Reading a nanobody's interface with SsrA-binding protein

The target is SsrA-binding protein: MSKKNSKNKAGSNTIALNRSARHEYFIEEKIEAGLSLQGWEVKSLRAGKANISEAYVIFRDGEAYLFGSSFLPLQAASSHVVCDPTRTRKLLLSRRELDKLESLIARQGYTVVPLALYWKQCWVKVEIGLVKGKKEHDKREDTKAREWDREKARIMKNKHRG

The starting binder is a nanobody: QVQLQESGGGLVQPGGSLRLSCAASGRIDGIINVSWFRQAPGKEREFVAVAFLRSGRAFYADSVQGRFTVSRDDAKNTVYLQMNSLKPEDTAVYYCAIKRRDSTYSVSTYWGQGTQVTVSS

Structure prediction before any mutation:
Amino acid sequence: MSKKNSKNKAGSNTIALNRSARHEYFIEEKIEAGLSLQGWEVKSLRAGKANISEAYVIFRDGEAYLFGSSFLPLQAASSHVVCDPTRTRKLLLSRRELDKLESLIARQGYTVVPLALYWKQCWVKVEIGLVKGKKEHDKREDTKAREWDREKARIMKNKHRG
Amino acid sequence: QVQLQESGGGLVQPGGSLRLSCAASGRIDGIINVSWFRQAPGKEREFVAVAFLRSGRAFYADSVQGRFTVSRDDAKNTVYLQMNSLKPEDTAVYYCAIKRRDSTYSVSTYWGQGTQVTVSS
């Protein structure tokens, strides 16, 4: 047995991929974030019970959250807590990264989505991407989002009032 | 504001079947997933199934995998939980819940009121 013909290192760290992201989006920037997890979620991720293809990043009160990801609880998970597989989970980013992302998503057509979920030593990390959509030219829904984004931008410009 | 109405619960013998419904009304645009949870007396609410509306994919708790199936009728804005091969351990109040993206900056979770399922001889 002269060598192992496996890529254990490359495959063993990955938990989940957003396989369709490059098909759906132009990816302009990637940032690594931490992820705040409950104990049962760590166990689920060790078992590979994760899907991030339906998730995206939202921003609230100066923080970022992973919304819509699915970490399926194991049957042996703690019975003392509610195990919601699609629980909204806090992303761990520096203040500089958060400020940059929030300013960029105020521009039309941009959003942030997870690209990959993986282990970095004993920590779970999420690669998130600043993306712009390749399709879905629904002007009615974009109009609603643009109205909200303009209101947010107006609020941000008026920070000094209070 | 989203309103959820569950129905289809009842009493059934072991090995039997039931189909639960979760009908959504109100601001149903922006819903990204529908989940089913259940709660037996004296226990915490536990996950049963989740369906993602855009992809159509569904995922199940290990305890119900192969016995329960999620389907939907988009014309009625209704999600179904088909429960087959029911066991006494499936006895619980079943809840549907949705997660909705309200905007780039806001998300909401809405719960139904629950429907009782009892599996007993």

The site centres on target strands carrying Y56, I58, F59, F67 and T111. Beside them lie loops with N51, E54, S70, L72 and D84 to T86, and helices with E24, I105 and D142 to R150. Both chains are numbered sequentially, without an antibody numbering scheme. All structures and binding effects here are computed, and none is an experimental measurement. Each design is compared with its parent, the best design up to that point.

What does K99L, in the binder's CDR3, do?

Result: Predicted affinity falls sharply. In the parent, K99 lies against target F67 and T86, hydrogen-bonds to T86 and forms a salt bridge with D84. Leucine can make neither polar bond, which may contribute, but the mutant has no reliable pose to inspect.

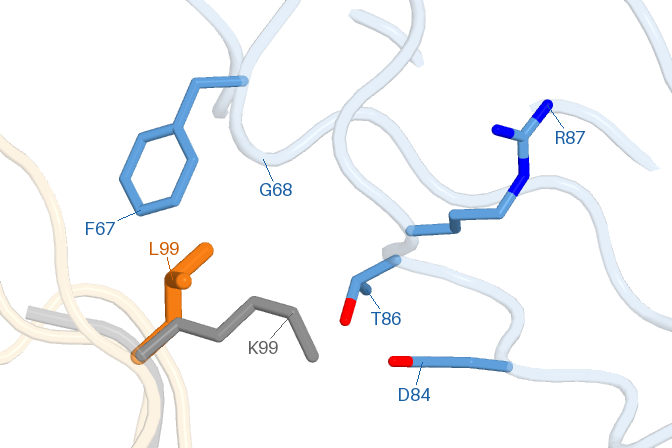
K99L laid onto the parent's pose near target F67, D84 and T86, with the old side chain gray, the new one orange and target residues blue. Dashes in these pictures mark polar contacts in a single prediction; the text goes by what most predictions agree on, which may be fewer bonds.

What happens with V107L, further along CDR3?

Result: There is a large fall in predicted affinity. V107 rests on target I58 and F67, whereas the leucine version cannot be placed with confidence. The longer side chain may not fit this hydrophobic patch.

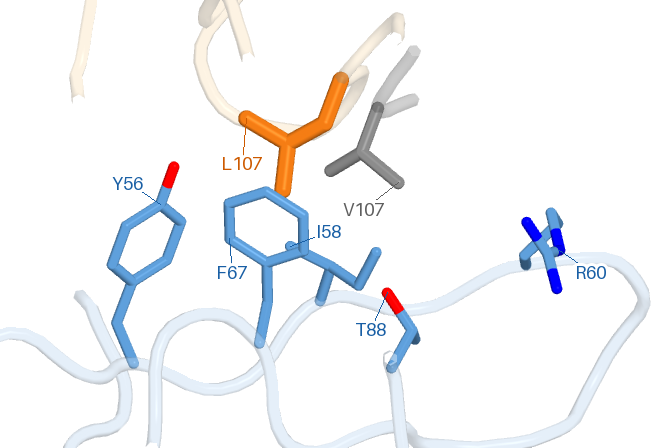
V107L beside target I58, R60 and F67.

How does Y105F, which removes a CDR3 hydroxyl, fare?

Result: Predicted affinity falls. The tyrosine contacts target F59 and I105, while phenylalanine keeps only F59. No hydrogen bond is seen to break, so the hydroxyl may help by extending or positioning the ring.

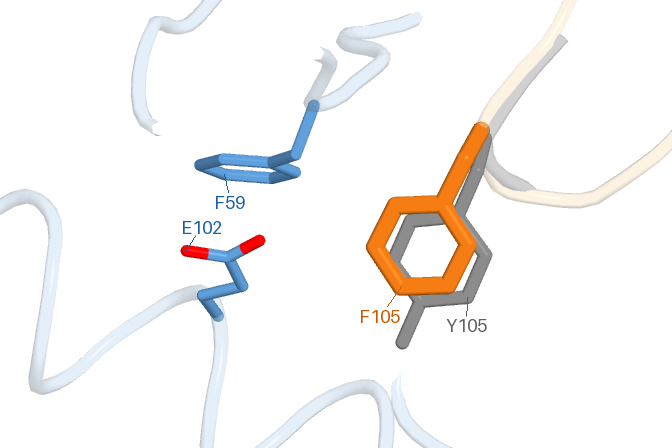
Y105F near target F59 and E102, with the parent laid onto the new pose.

What follows from R54Q in CDR2?

Result: Predicted affinity falls steeply, and no dependable pose emerges. Binder R54 only grazes target Y25 and E54, so its contacts do not explain the size of the effect. Its positive charge may matter near this acidic part of the target.

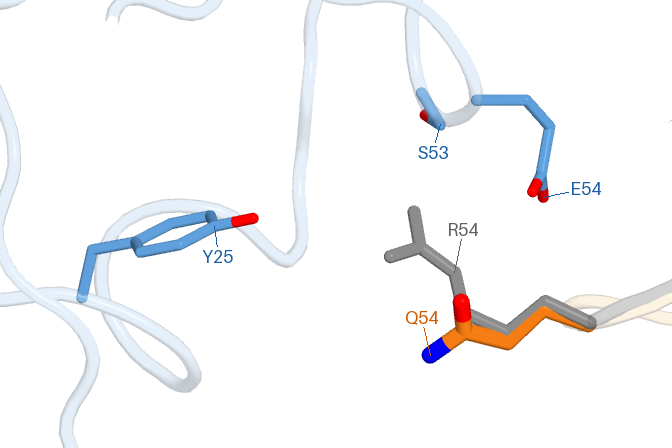
R54Q laid onto the parent's pose near target Y25, S53 and E54.

How does F52Y, which adds a CDR2 hydroxyl, fare?

Result: Predicted affinity rises, and this design becomes the parent. Tyrosine keeps the ring's contacts with target E54 and S70, reaches G68, and hydrogen-bonds to S70 and the G68 backbone. The gain probably comes from satisfying these polar groups without giving up packing. In the framework, binder F37 gains target P85, and binder E44 trades target H80 for V82.

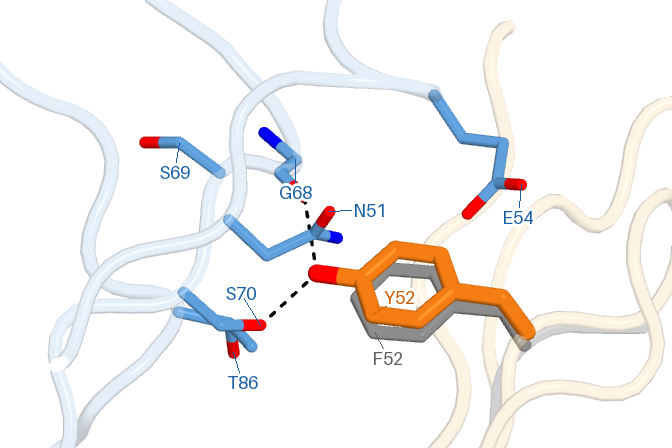
F52Y among target E54, G68, S69 and S70.

What does R101F do in CDR3?

Result: Predicted affinity falls. Arginine lies on target Y56 and hydrogen-bonds to T111. Phenylalanine keeps Y56 and adds I58 and F67, but the hydrogen bond goes, as does binder T104's contact with target I105. Extra hydrophobic contact apparently cannot replace arginine's polar tip.

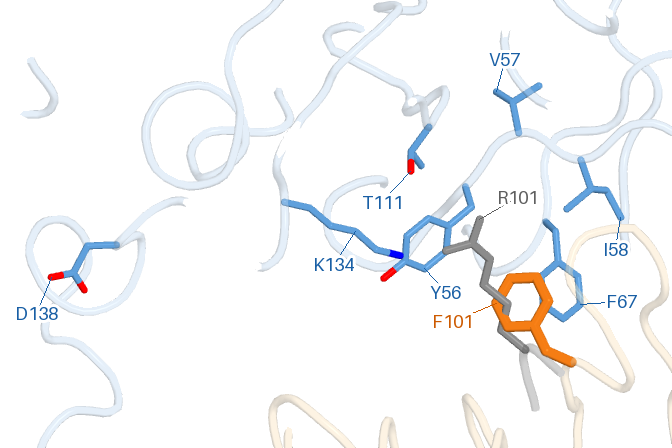
R101F with target Y56, I58, F67 and T111.

What happens when R57D reverses a charge in CDR2?

Result: The fall in predicted affinity is large. R57 hydrogen-bonds to target N51, while aspartate finds no lasting partner and the pose shifts. It is probably too short to take over the bond, and its charge may be unwelcome near target E54.

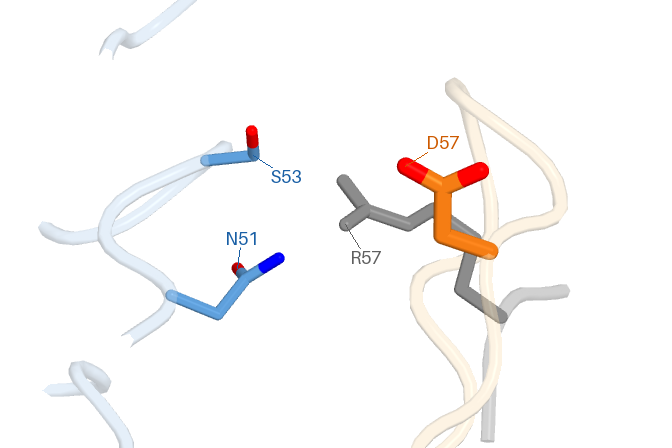
R57D near target N51 and S53.

How does T104V in CDR3 compare?

Result: Predicted affinity rises, so T104V joins F52Y in the parent. Threonine touches target I105. Valine, similar in shape but with a methyl replacing the hydroxyl, touches both I105 and T111, and its backbone hydrogen-bonds to the backbone of target F59. The side chain cannot make that bond itself, so it presumably helps by letting the loop settle against the strand.

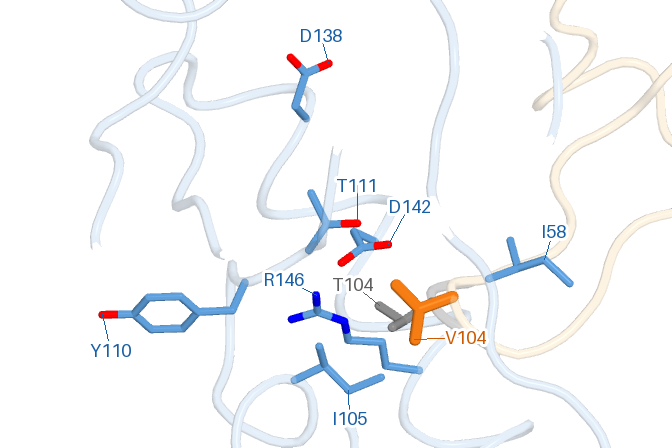
T104V near target I58, I105 and T111.

What does V107L do on the F52Y/T104V parent?

Result: Predicted affinity again falls sharply. This time there is a pose, and leucine touches target I58 and F67 just as valine does. The contacts alone do not explain the loss, though crowding would fit both leucine designs.

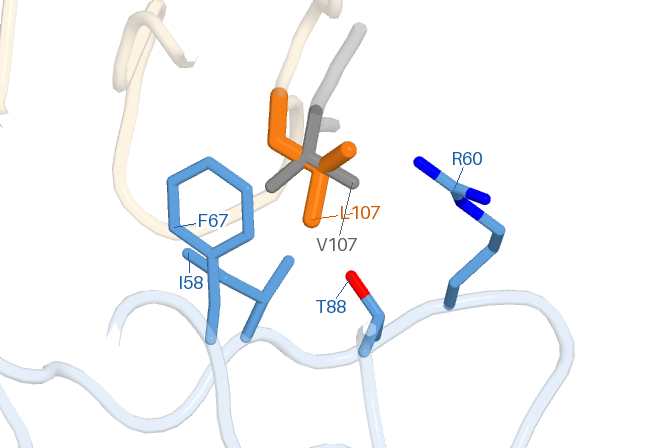
V107L with target I58, R60, F67 and T88.

What about the CDR3 pair K99L/V107G?

Result: Predicted affinity is essentially unchanged, and the parent stays. L99 packs against target F67 and T86, which is all that K99 does in this parent. G107, lacking a side chain, merely brushes target I58, R60 and F67. The backbone bond to target F59 passes from binder V104 to Y105, and V104 leaves target I105. The loop seems to find another, comparable fit.

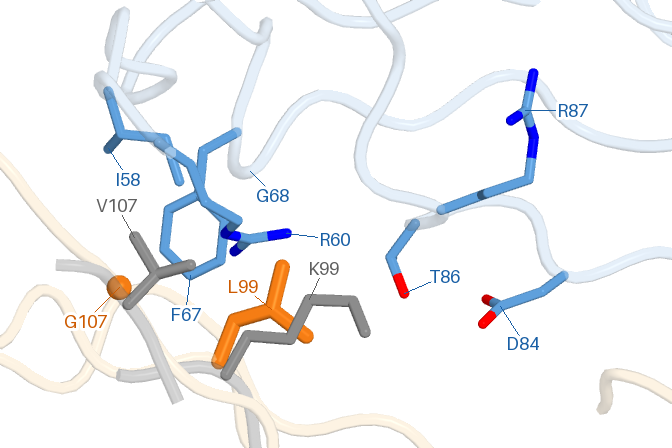
K99L/V107G near target I58, F67, D84 and T86.

What does S103I, in the middle of CDR3, bring?

Result: Predicted affinity falls a long way. Serine only skims target I58, and isoleucine holds no steady contact. The pose shifts: binder K99 gains a hydrogen bond to target T86, but binder Y52 loses its bonds to target S70, and binder R57 its bond to target N51. A bulky, branched residue here may reshape CDR3 enough to unseat CDR2.

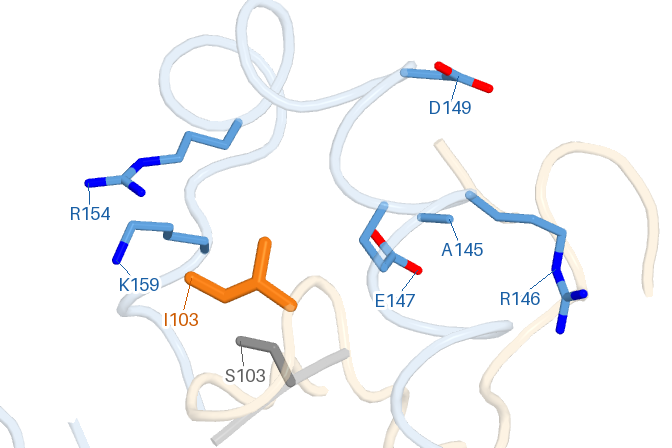
S103I near target A145, R146 and D149.

What does K99L do alone on this same parent?

Result: Predicted affinity falls heavily. Leucine keeps target F67 but loses T86. Binder V104 loses target I105 and its backbone bond to target F59, and binder F37 loses target P85. Since K99L/V107G holds level, V107G evidently offsets the harm, perhaps by giving the loop room to accommodate leucine. Lysine's advantage therefore seems to involve fit as well as charge.

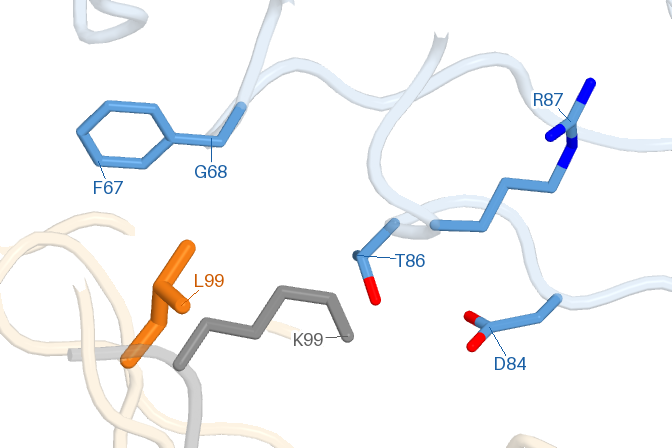
K99L with target F67, G68, D84 and T86.

How does the CDR1 pair D29S/I32V fare?

Result: Predicted affinity rises, and both mutations pass into the parent. Neither aspartate nor serine at 29 has a stable target contact, and V32 sits on target Y56 and F67 as isoleucine does. Binder K99 gains a hydrogen bond to target T86. Removing a negative charge or trimming a side chain could each help, but neither mutation is tested alone.

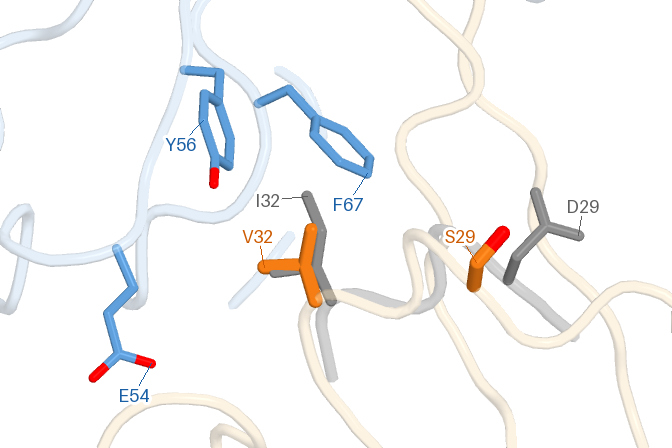
D29S/I32V with target E54, Y56 and F67.

What happens when R57F puts a ring in CDR2?

Result: Predicted affinity falls. Phenylalanine rests against target N51 but cannot hydrogen-bond to it as arginine does. Binder R54 and S55 gain backbone hydrogen bonds with target E54, and binder F59 reaches target S70. However, binder F47 loses target P73, and binder D62 loses its salt bridge to target K49. Together with R57D, this suggests that position 57 favors a long hydrogen-bond donor.

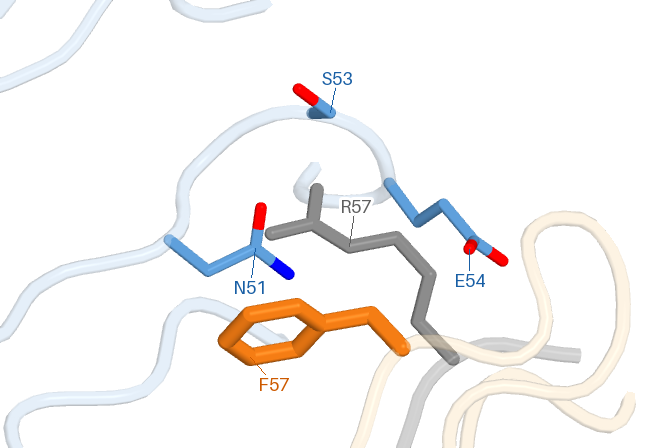
R57F beside target N51, S53 and E54.

What does V104E, adding an acid to CDR3, do?

Result: Predicted affinity holds about level, so valine stays. Glutamate keeps the backbone bond to target F59 and the packing on I105 and T111, adding a hydrogen bond to T111 but losing R146. Binder Y105 gains target F59, while binder V32 loses target Y56. The shared backbone bond and packing seem to matter more than a strictly hydrophobic side chain.

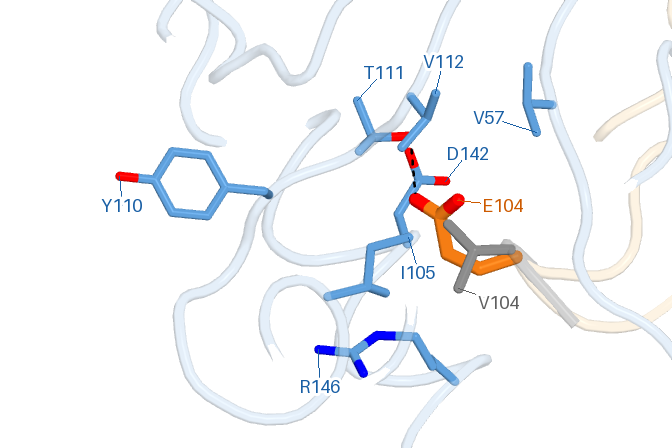
V104E near target I105, T111 and R146.

What follows from R54K in CDR2?

Result: Predicted affinity scarcely moves, and arginine is retained. In this parent, R54 forms a salt bridge with target E24 and a hydrogen bond with Y56. Lysine keeps only the salt bridge. Set beside R54Q, made on an earlier parent, this points to positive charge as the important feature.

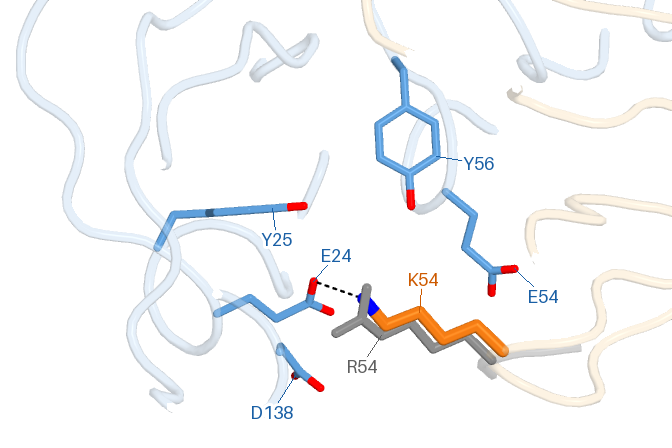
R54K with target E24, Y25, E54 and Y56.

The best design overall carries D29S/I32V/F52Y/T104V. Its predicted affinity is far above that of the starting binder, and its interface is modelled with confidence.

Its sequence is: QVQLQESGGGLVQPGGSLRLSCAASGRISGIVNVSWFRQAPGKEREFVAVAYLRSGRAFYADSVQGRFTVSRDDAKNTVYLQMNSLKPEDTAVYYCAIKRRDSVYSVSTYWGQGTQVTVSS

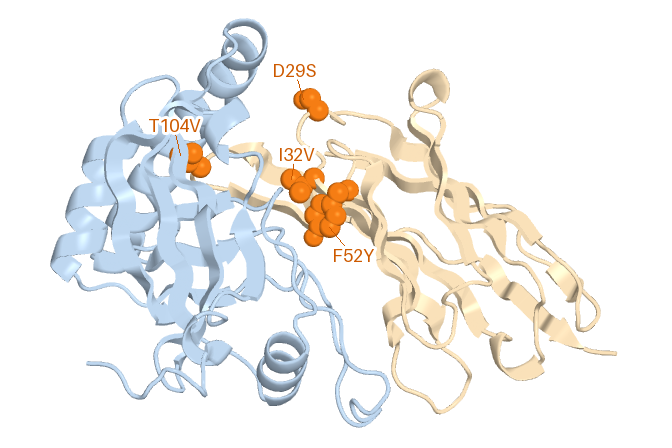
The whole final complex, with the target pale blue, the binder pale orange and the side chains that differ from the start as orange spheres.

What, then, does this target want from a binder?

In CDR2, the predictions favor tyrosine at 52, bonding to target G68 and S70, a positive residue at 54 facing target E24, and arginine at 57 reaching target N51. In CDR1, they favor S29 and V32 as a pair, with the valine on target Y56 and F67. Framework F37, F47 and D62, along with CDR2 S55 and F59, also contact the target, but their preferences are untested.

In CDR3, they favor lysine at 99, spanning target F67, T86 and D84, and arginine at 101, which in the final model lies on target Y56 and F67 and bonds to T111 and D142. Small, polar S103 bonds to target D149. Valine or glutamate suits 104, where the backbone pairs with target F59. Tyrosine is preferred at 105, against target I105, D149 and R150, and compact valine at 107, on target I58 and F67.

The predictions disfavor added bulk at 103 or 107, loss of the positive charge at 54, an acid at 57, and phenylalanine at 57, 101 or 105. Leucine at 99 is tolerated only alongside glycine at 107. Across this site, the models tend to favor side chains that combine a close fit with a polar partner over those that simply add hydrophobic surface.